A minibinder against a VapC family toxin

The starting design is a 78-residue minibinder that lays its strands and loops across a largely helical face of its target, a type II toxin-antitoxin system VapC family toxin from a Lentisphaerota bacterium.

Target sequence: MKAAVGVDTCVVLRLLMGMPEDQATRATRFFSDCMRQGVAILVNDLIVAEVYHALLYYYDVPKAQALATLQAFLATPGVLCRGLAPAELAAYDGKGAGSVDRLIRADLLKQTDRLVSFDKDFCRLPGVRTL

Starting binder: NKKKLRATLDILKTKKHEFRFITVREVDEDGDDIDGPPYYFIRLKIKDKNRFRRAFGDYIVEVDVDEEKGTATAKPIE

The predicted pose of the binder on its target:
Amino acid sequence: MKAAVGVDTCVVLRLLMGMPEDQATRATRFFSDCMRQGVAILVNDLIVAEVYHALLYYYDVPKAQALATLQAFLATPGVLCRGLAPAELAAYDGKGAGSVDRLIRADLLKQTDRLVSFDKDFCRLPGVRTL
Amino acid sequence: NKKKLRATLDILKTKKHEFRFITVREVDEDGDDIDGPPYYFIRLKIKDKNRFRRAFGDYIVEVDVDEEKGTATAKPIE
């Protein structure tokens, strides 16, 4: 029954980064209008992973701040992610394997209890062993 | 609408960029935090623009940065 509008990675980045100014202004107005109208802003785990990656590697935002920003965005009333990201990121303290690896693990564990990896940080997560 | 807002500013410099990390949260009449997540805004310092606008739920807030004092303020405007 609730209305929702899907937004892509770039719309989210404009909201978070505020640049370029023209697109950030339009995204800001759009978000506010959706909230006033009771329209949810819908993202999925893929968009969350792309945003996290862009903050870290395109924008060089320090990891702690990128994580905090994304955690807060996903917790914002009116922002909806029906995937695994809200719970996985809320539980993540920023240490060890990164946010994308944690989403990968959570998704695969829906289908199997046996995960292997060459990445030692990933292998420290429950259910992942060294290959 | 009668929301009261508190803003904080954290300036971080890396080899390539200078970031302004701004937290805005709603407070009650006594200035105590209301339950819920803060809003975080990131701003690369590309120009000397210290006043800008961001979404805060169904509001738009105007953020003012004072780098010399290390402070920020936020006021609802729409």

The binder's third strand runs past the target's Leu16, Met17 and the helix carrying Thr69. Its second strand meets the target loop from Asp60 to Pro62, while its later strands reach the helix running from Thr28 to Arg36. All structures and outcomes here are a model's predictions, not laboratory measurements. Each variant is made from the reference, the best design so far, and its changes are kept only if it becomes the new reference.

L12V shortens a first-strand leucine that rests against the target's Gln65. Put simply, it is predicted to make the binder stick less tightly. The model cannot place the variant with confidence; valine may be too short to span the gap.

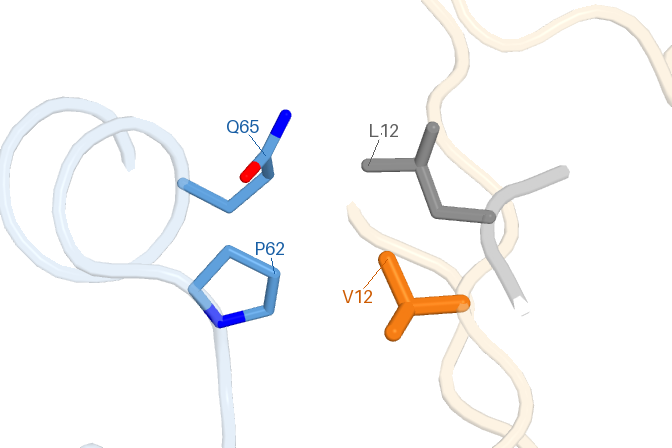
L12V near target Pro62 and Gln65, with the old side chain gray, the new one orange and target residues blue. Each close-up shows one of several predicted models, with close polar atoms joined by dashes; only those that persist from model to model count as bonds in the text.

Y59F removes the hydroxyl from the binder's Tyr59, which only grazes target Ser32 and Arg36. According to the prediction, this variant binds about as well as the reference. Phenylalanine makes the same glancing contact, so the hydroxyl seems dispensable. The binder's Glu78 also loses its salt bridge to target Arg29, at no evident cost.

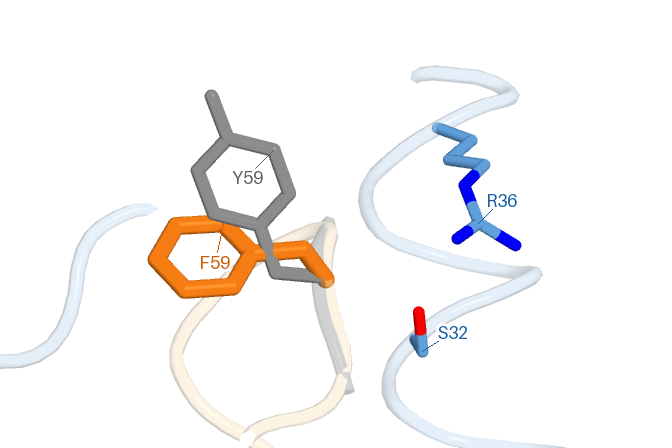
Y59F beside target Ser32 and Arg36.

D58W+E78Q replaces two acids. Asp58, in a loop, makes backbone hydrogen bonds with target Ser32 and Arg36 and lies against Met35 and Arg36; the terminal Glu78 pairs with Arg29 and has a backbone hydrogen bond with Arg36. Next to the reference, predicted binding is about equal. Tryptophan only brushes the helix and the binder's Ile60 leaves target Thr28, but Gln78 lies against Arg36 and hydrogen-bonds to it. Losses and gains may cancel.

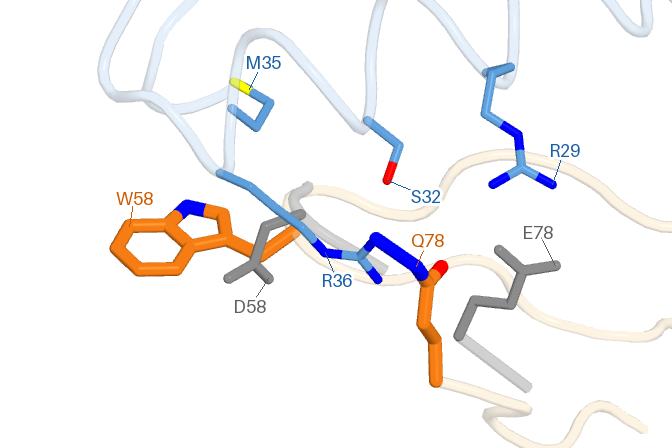
D58W+E78Q with target Arg29, Ser32, Met35 and Arg36.

Y40F+R54E alters Tyr40, which covers target Ala68, Thr69 and Ala72, and Arg54, which lightly touches Leu15, Met17, Gly18 and Thr28. Together they are expected to loosen the binder's hold. No reliable placement emerges, and either the missing hydroxyl or the reversed charge could be responsible.

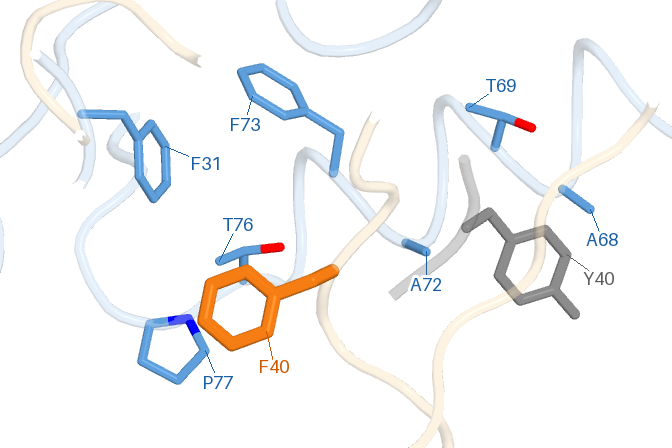
Y40F overlaid on the earlier pose, near target Ala68, Thr69 and Ala72.

F21L+R43Q changes Phe21, which sits on target Val61 and Gln65, and Arg43, which skims Met17, Gly18 and Glu21. The prediction has this variant binding worse than the reference. Its position on the target is uncertain. Leucine offers less surface than a ring and glutamine gives up a charge near Glu21, but the effects cannot be separated.

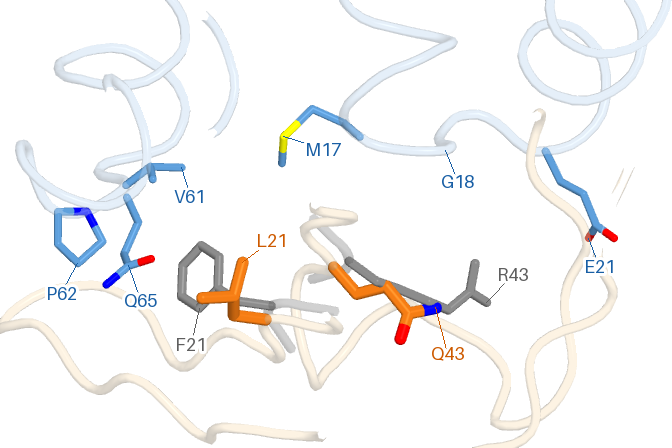
F21L+R43Q with target Met17, Glu21, Val61 and Gln65.

L12Q+F19V changes the leucine against target Gln65 and the phenylalanine that spans Asp60, Val61 and Pro62. Against the reference, modelled binding is weaker, with no dependable arrangement of the complex. Valine probably covers that loop poorly, although the polar glutamine may share the blame.

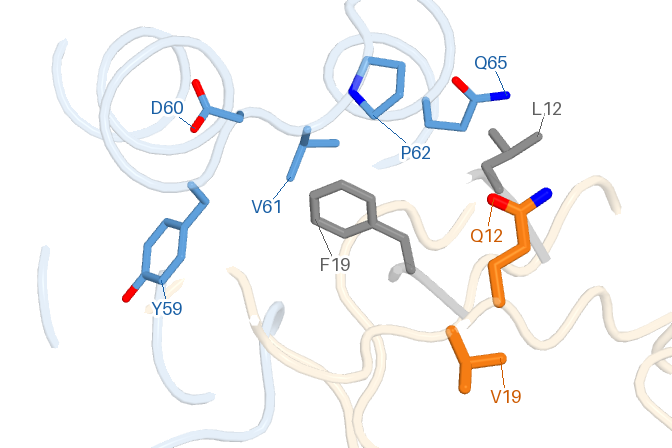
L12Q+F19V overlaid on the earlier pose, near target Asp60, Val61, Pro62 and Gln65.

I42T+D58N pairs an amide at position 58, by target Ser32 and Arg36, with a change in the third strand. There Ile42 makes a backbone-to-backbone hydrogen bond with target Leu16 and nestles among Met17, Val61 and Thr69. In short, the pair is predicted to weaken binding. The model settles on no clear pose. A smaller, polar residue in that greasy patch is a plausible cause, though not isolated here.

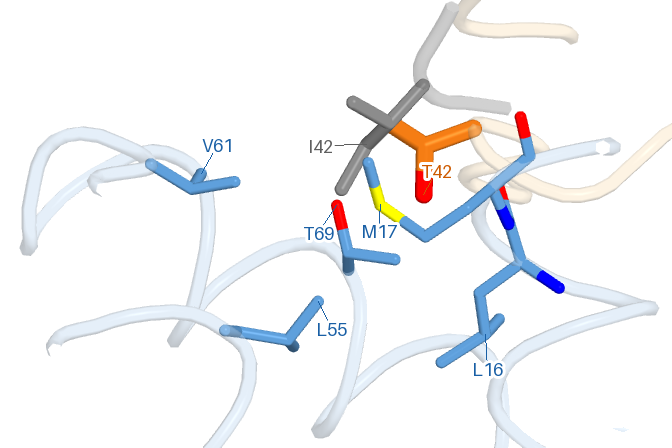
I42T overlaid on the earlier pose, among target Leu16, Met17, Val61 and Thr69.

P37S+P38Q replaces consecutive loop prolines, the first resting on target Ala75 and the second just reaching Ala72. According to the prediction, the variant binds worse than the reference, and its docking is unresolved. Prolines restrict the backbone, so the loop leading into the third strand may become too flexible.

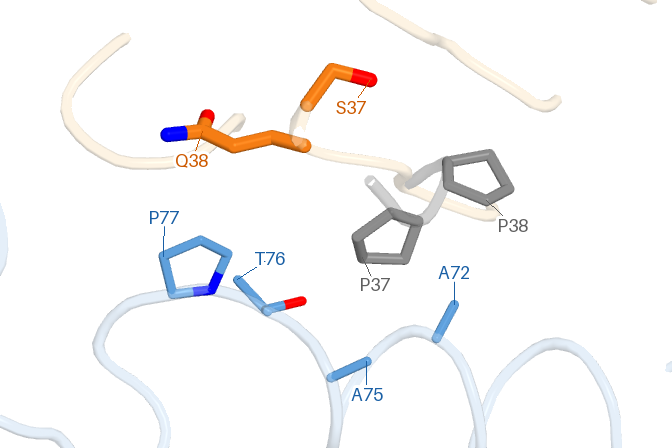
P37S+P38Q overlaid on the earlier pose, near target Ala72 and Ala75.

G57D adds a charged side chain to a loop glycine that passes close to target Phe31, Ser32 and Met35. Next to the reference, it is expected to bind less well. No convincing complex results. There may be little room for a side chain, or the loop may need backbone angles that favor glycine.

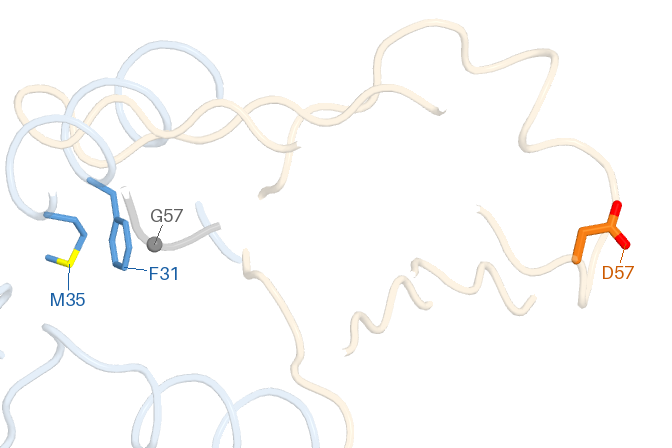
G57D overlaid on the earlier pose, beside target Phe31 and Met35.

I42V trims a single carbon from the isoleucine lying among target Met17, Val61 and Thr69. Even this is predicted to make the binder stick less tightly, and the pose becomes uncertain. Valine is still hydrophobic and suits a strand, so filling the space seems to matter, which would fit the threonine variant too.

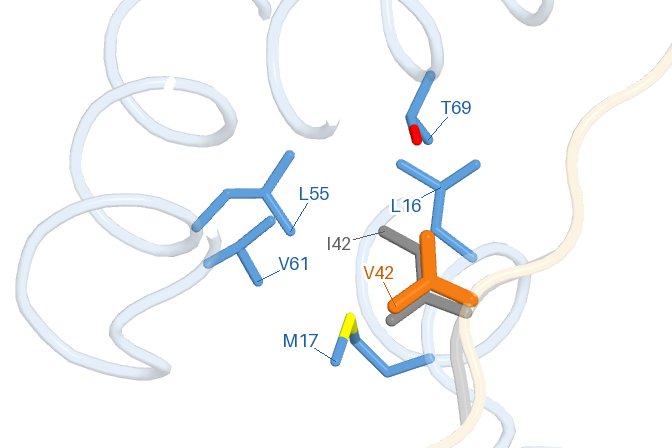
I42V among target Leu16, Met17, Leu55, Val61 and Thr69.

Y40G removes the ring that lies over target Ala68, Thr69 and Ala72. The model has this variant binding worse than the reference and cannot dock it reliably. Those small residues likely offer a flat bed for tyrosine, whereas glycine leaves them uncovered and may destabilize the strand.

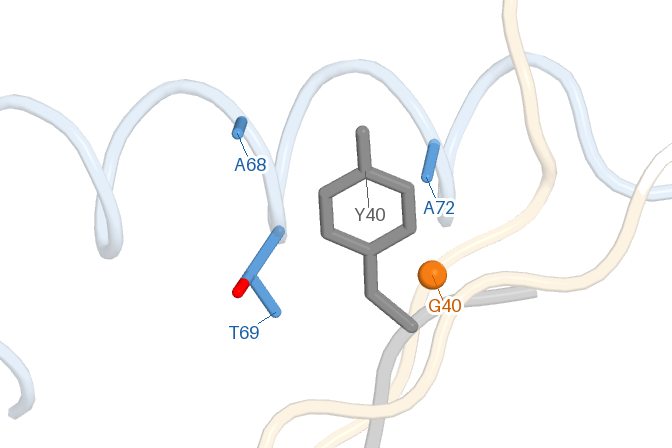
Y40G opposite target Ala68, Thr69 and Ala72.

D58P puts proline in place of the aspartate that meets target Ser32, Met35 and Arg36. Compared with the reference, predicted binding is far better, and this becomes the new reference. Proline keeps the backbone hydrogen bonds and the packing, while the binder's Tyr39 gains contact with target Phe31. The local contacts do not explain so large a gain; perhaps it helps to shed a charge beside Met35 while holding the backbone in place, which tryptophan did not do.

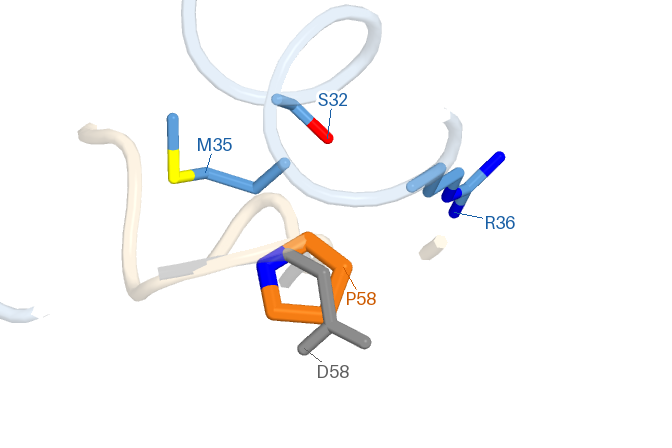
D58P against target Ser32, Met35 and Arg36.

D10E lengthens a first-strand aspartate that has no consistent contact with the target. Put simply, the binder is predicted to stick far less tightly. The model loses confidence in the pose, and the contacts offer no explanation; an effect on the binder's own fold is possible.

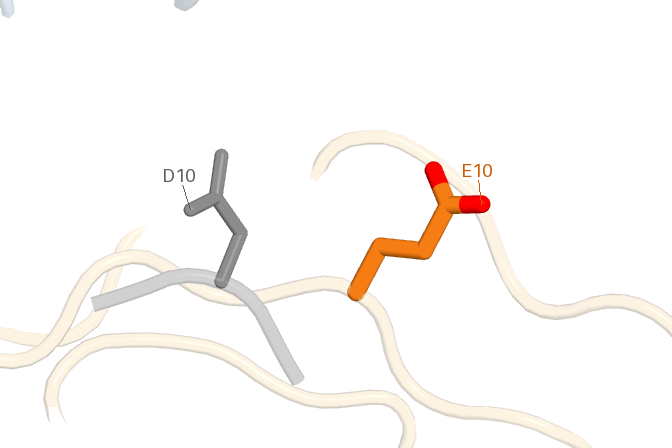
D10E overlaid on the earlier pose, with no target residue close enough to draw.

R54K+G57N changes Arg54, which now hydrogen-bonds to the backbone of target Met17, and the glycine near Phe31, Ser32 and Met35. According to the prediction, binding is far worse than the reference's, with no trustworthy placement. Lysine keeps the charge but lacks arginine's reach and hydrogen-bonding geometry, and asparagine might crowd the loop as aspartate may have. Either could be the cause.

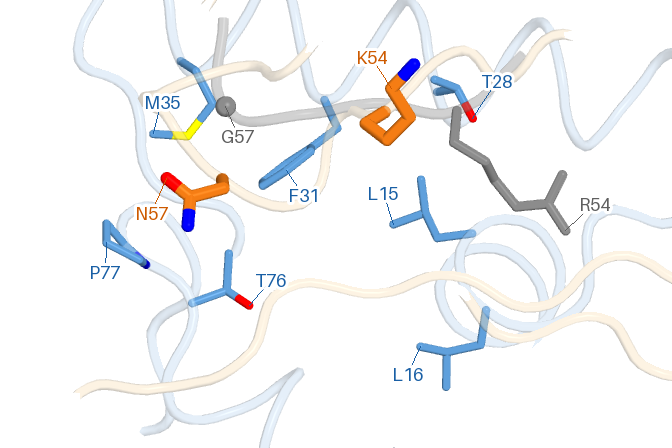
R54K+G57N with target Leu15, Leu16, Thr28, Phe31 and Met35.

P38L+I60A changes the proline at the edge of target Ala72 and the fifth-strand isoleucine lying against Thr28 and Arg29. Next to the reference, the variant is expected to bind much worse. Leu38 still only skims Ala72, and Ala60 makes no lasting contact. The binder's Pro37, Tyr39 and Tyr40 lose target Ala75, Phe31 and Ala72, respectively. New contacts, Lys16 with target Asp60 and Tyr39 with target Pro77, apparently cannot offset packing lost at both sites.

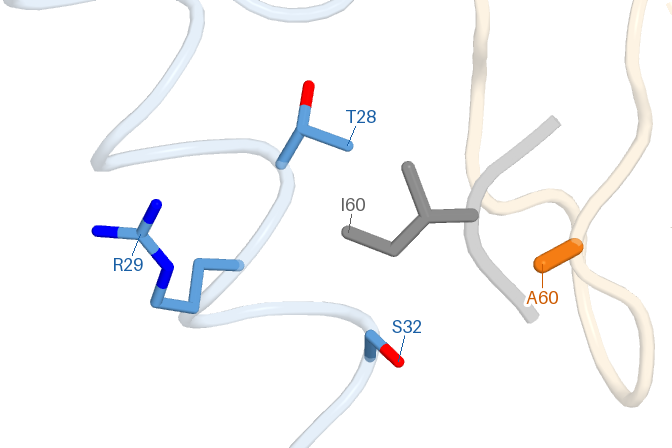
I60A facing target Thr28, Arg29 and Ser32.

L12K+P58Q changes Leu12, which in this reference touches target Pro62, and the proline against Ser32, Met35 and Arg36. The pair is predicted to tighten binding, and the variant becomes the reference. Lys12 lies along target Gln65, and Gln58 retains proline's contacts. The binder's Phe21 picks up target Pro62, while His17 lets go of Asp60. Lysine's long chain may provide reach that valine lacked, though this variant alone cannot assign the credit.

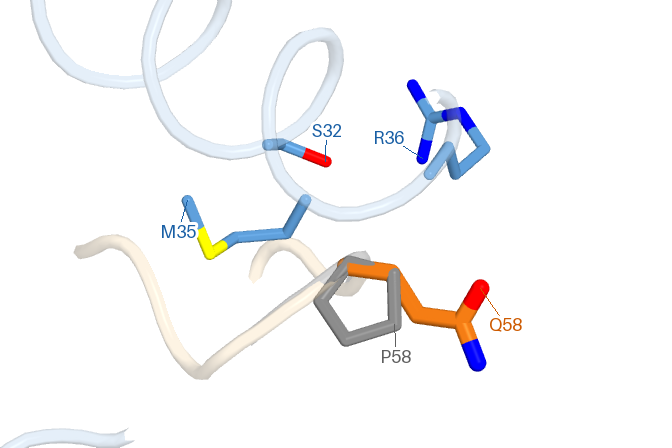
P58Q against target Ser32, Met35 and Arg36.

Q58P+P76V restores proline where glutamine meets target Ser32, Met35 and Arg36, and replaces the binder's Pro76, a last-strand residue without steady target contact. The prediction puts binding below the reference's. Val76 stays clear of the target too. Position 58 loses its hydrogen bond with Arg36 and Lys12 leaves Gln65, although His17 and Ile60 regain contact with target Asp60 and Ser32. The binder may be seated slightly differently.

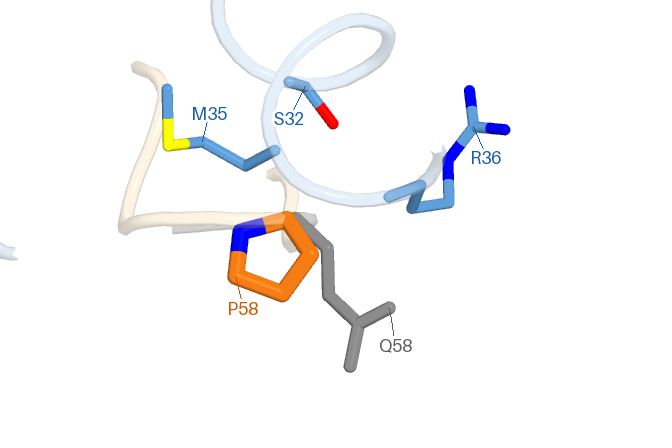
Q58P beside target Ser32, Met35 and Arg36.

E78D shortens the terminal acid that pairs with target Arg29. Against the reference, modelled binding is about the same. Aspartate forms a salt bridge with Arg36 instead, suggesting that either arginine will serve.

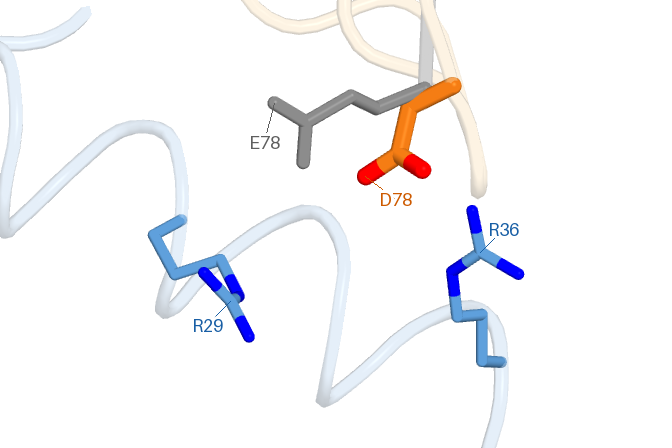
E78D with target Arg29 and Arg36.

Q58P alone exchanges the glutamine at target Ser32, Met35 and Arg36. In plain terms, the binder is predicted to stick about as before, and the contacts at this position are preserved. With proline and glutamine interchangeable, the earlier gain probably came from L12K, and the later loss from P76V.

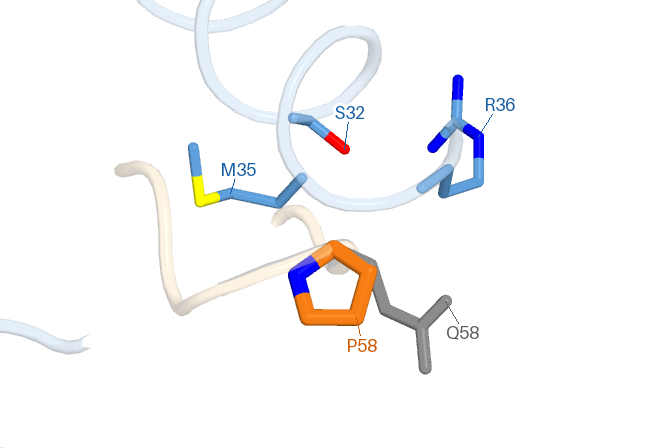
Q58P with target Ser32, Met35 and Arg36.

The best design overall is the starting sequence with L12K+D58Q. It has a confidently modelled interface and is predicted to bind far better than the start.

Final binder: NKKKLRATLDIKKTKKHEFRFITVREVDEDGDDIDGPPYYFIRLKIKDKNRFRRAFGQYIVEVDVDEEKGTATAKPIE

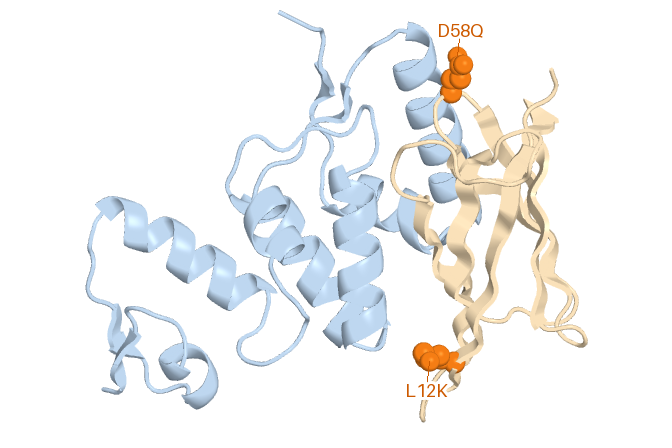
The final complex, with the target pale blue, the binder pale orange and the changed side chains at positions 12 and 58 as orange spheres.

For this target, the predictions favor a well-filled nonpolar center: the binder's Ile42 among target Met17, Val61 and Thr69, with its backbone bonded to Leu16, and Tyr40 over Ala68, Thr69 and Ala72. They favor a long lysine at binder position 12, against target Gln65, and glutamine or proline rather than aspartate at 58, with backbone hydrogen bonds to target Ser32 and Arg36. Binder positions 59 and 78 tolerate conservative changes.

Less certainly, because they were changed only in pairs, the predictions support keeping Phe19 and Phe21 on the target's Val61 and Pro62, Arg54 at the backbone of Leu16 and Met17, Ile60 on Thr28 and Arg29, and the binder's prolines at 37 and 38. They argue against shrinking the packing residues, adding a side chain at Gly57, or assuming that binder residues away from the interface, such as Asp10 and probably Pro76, are free to change.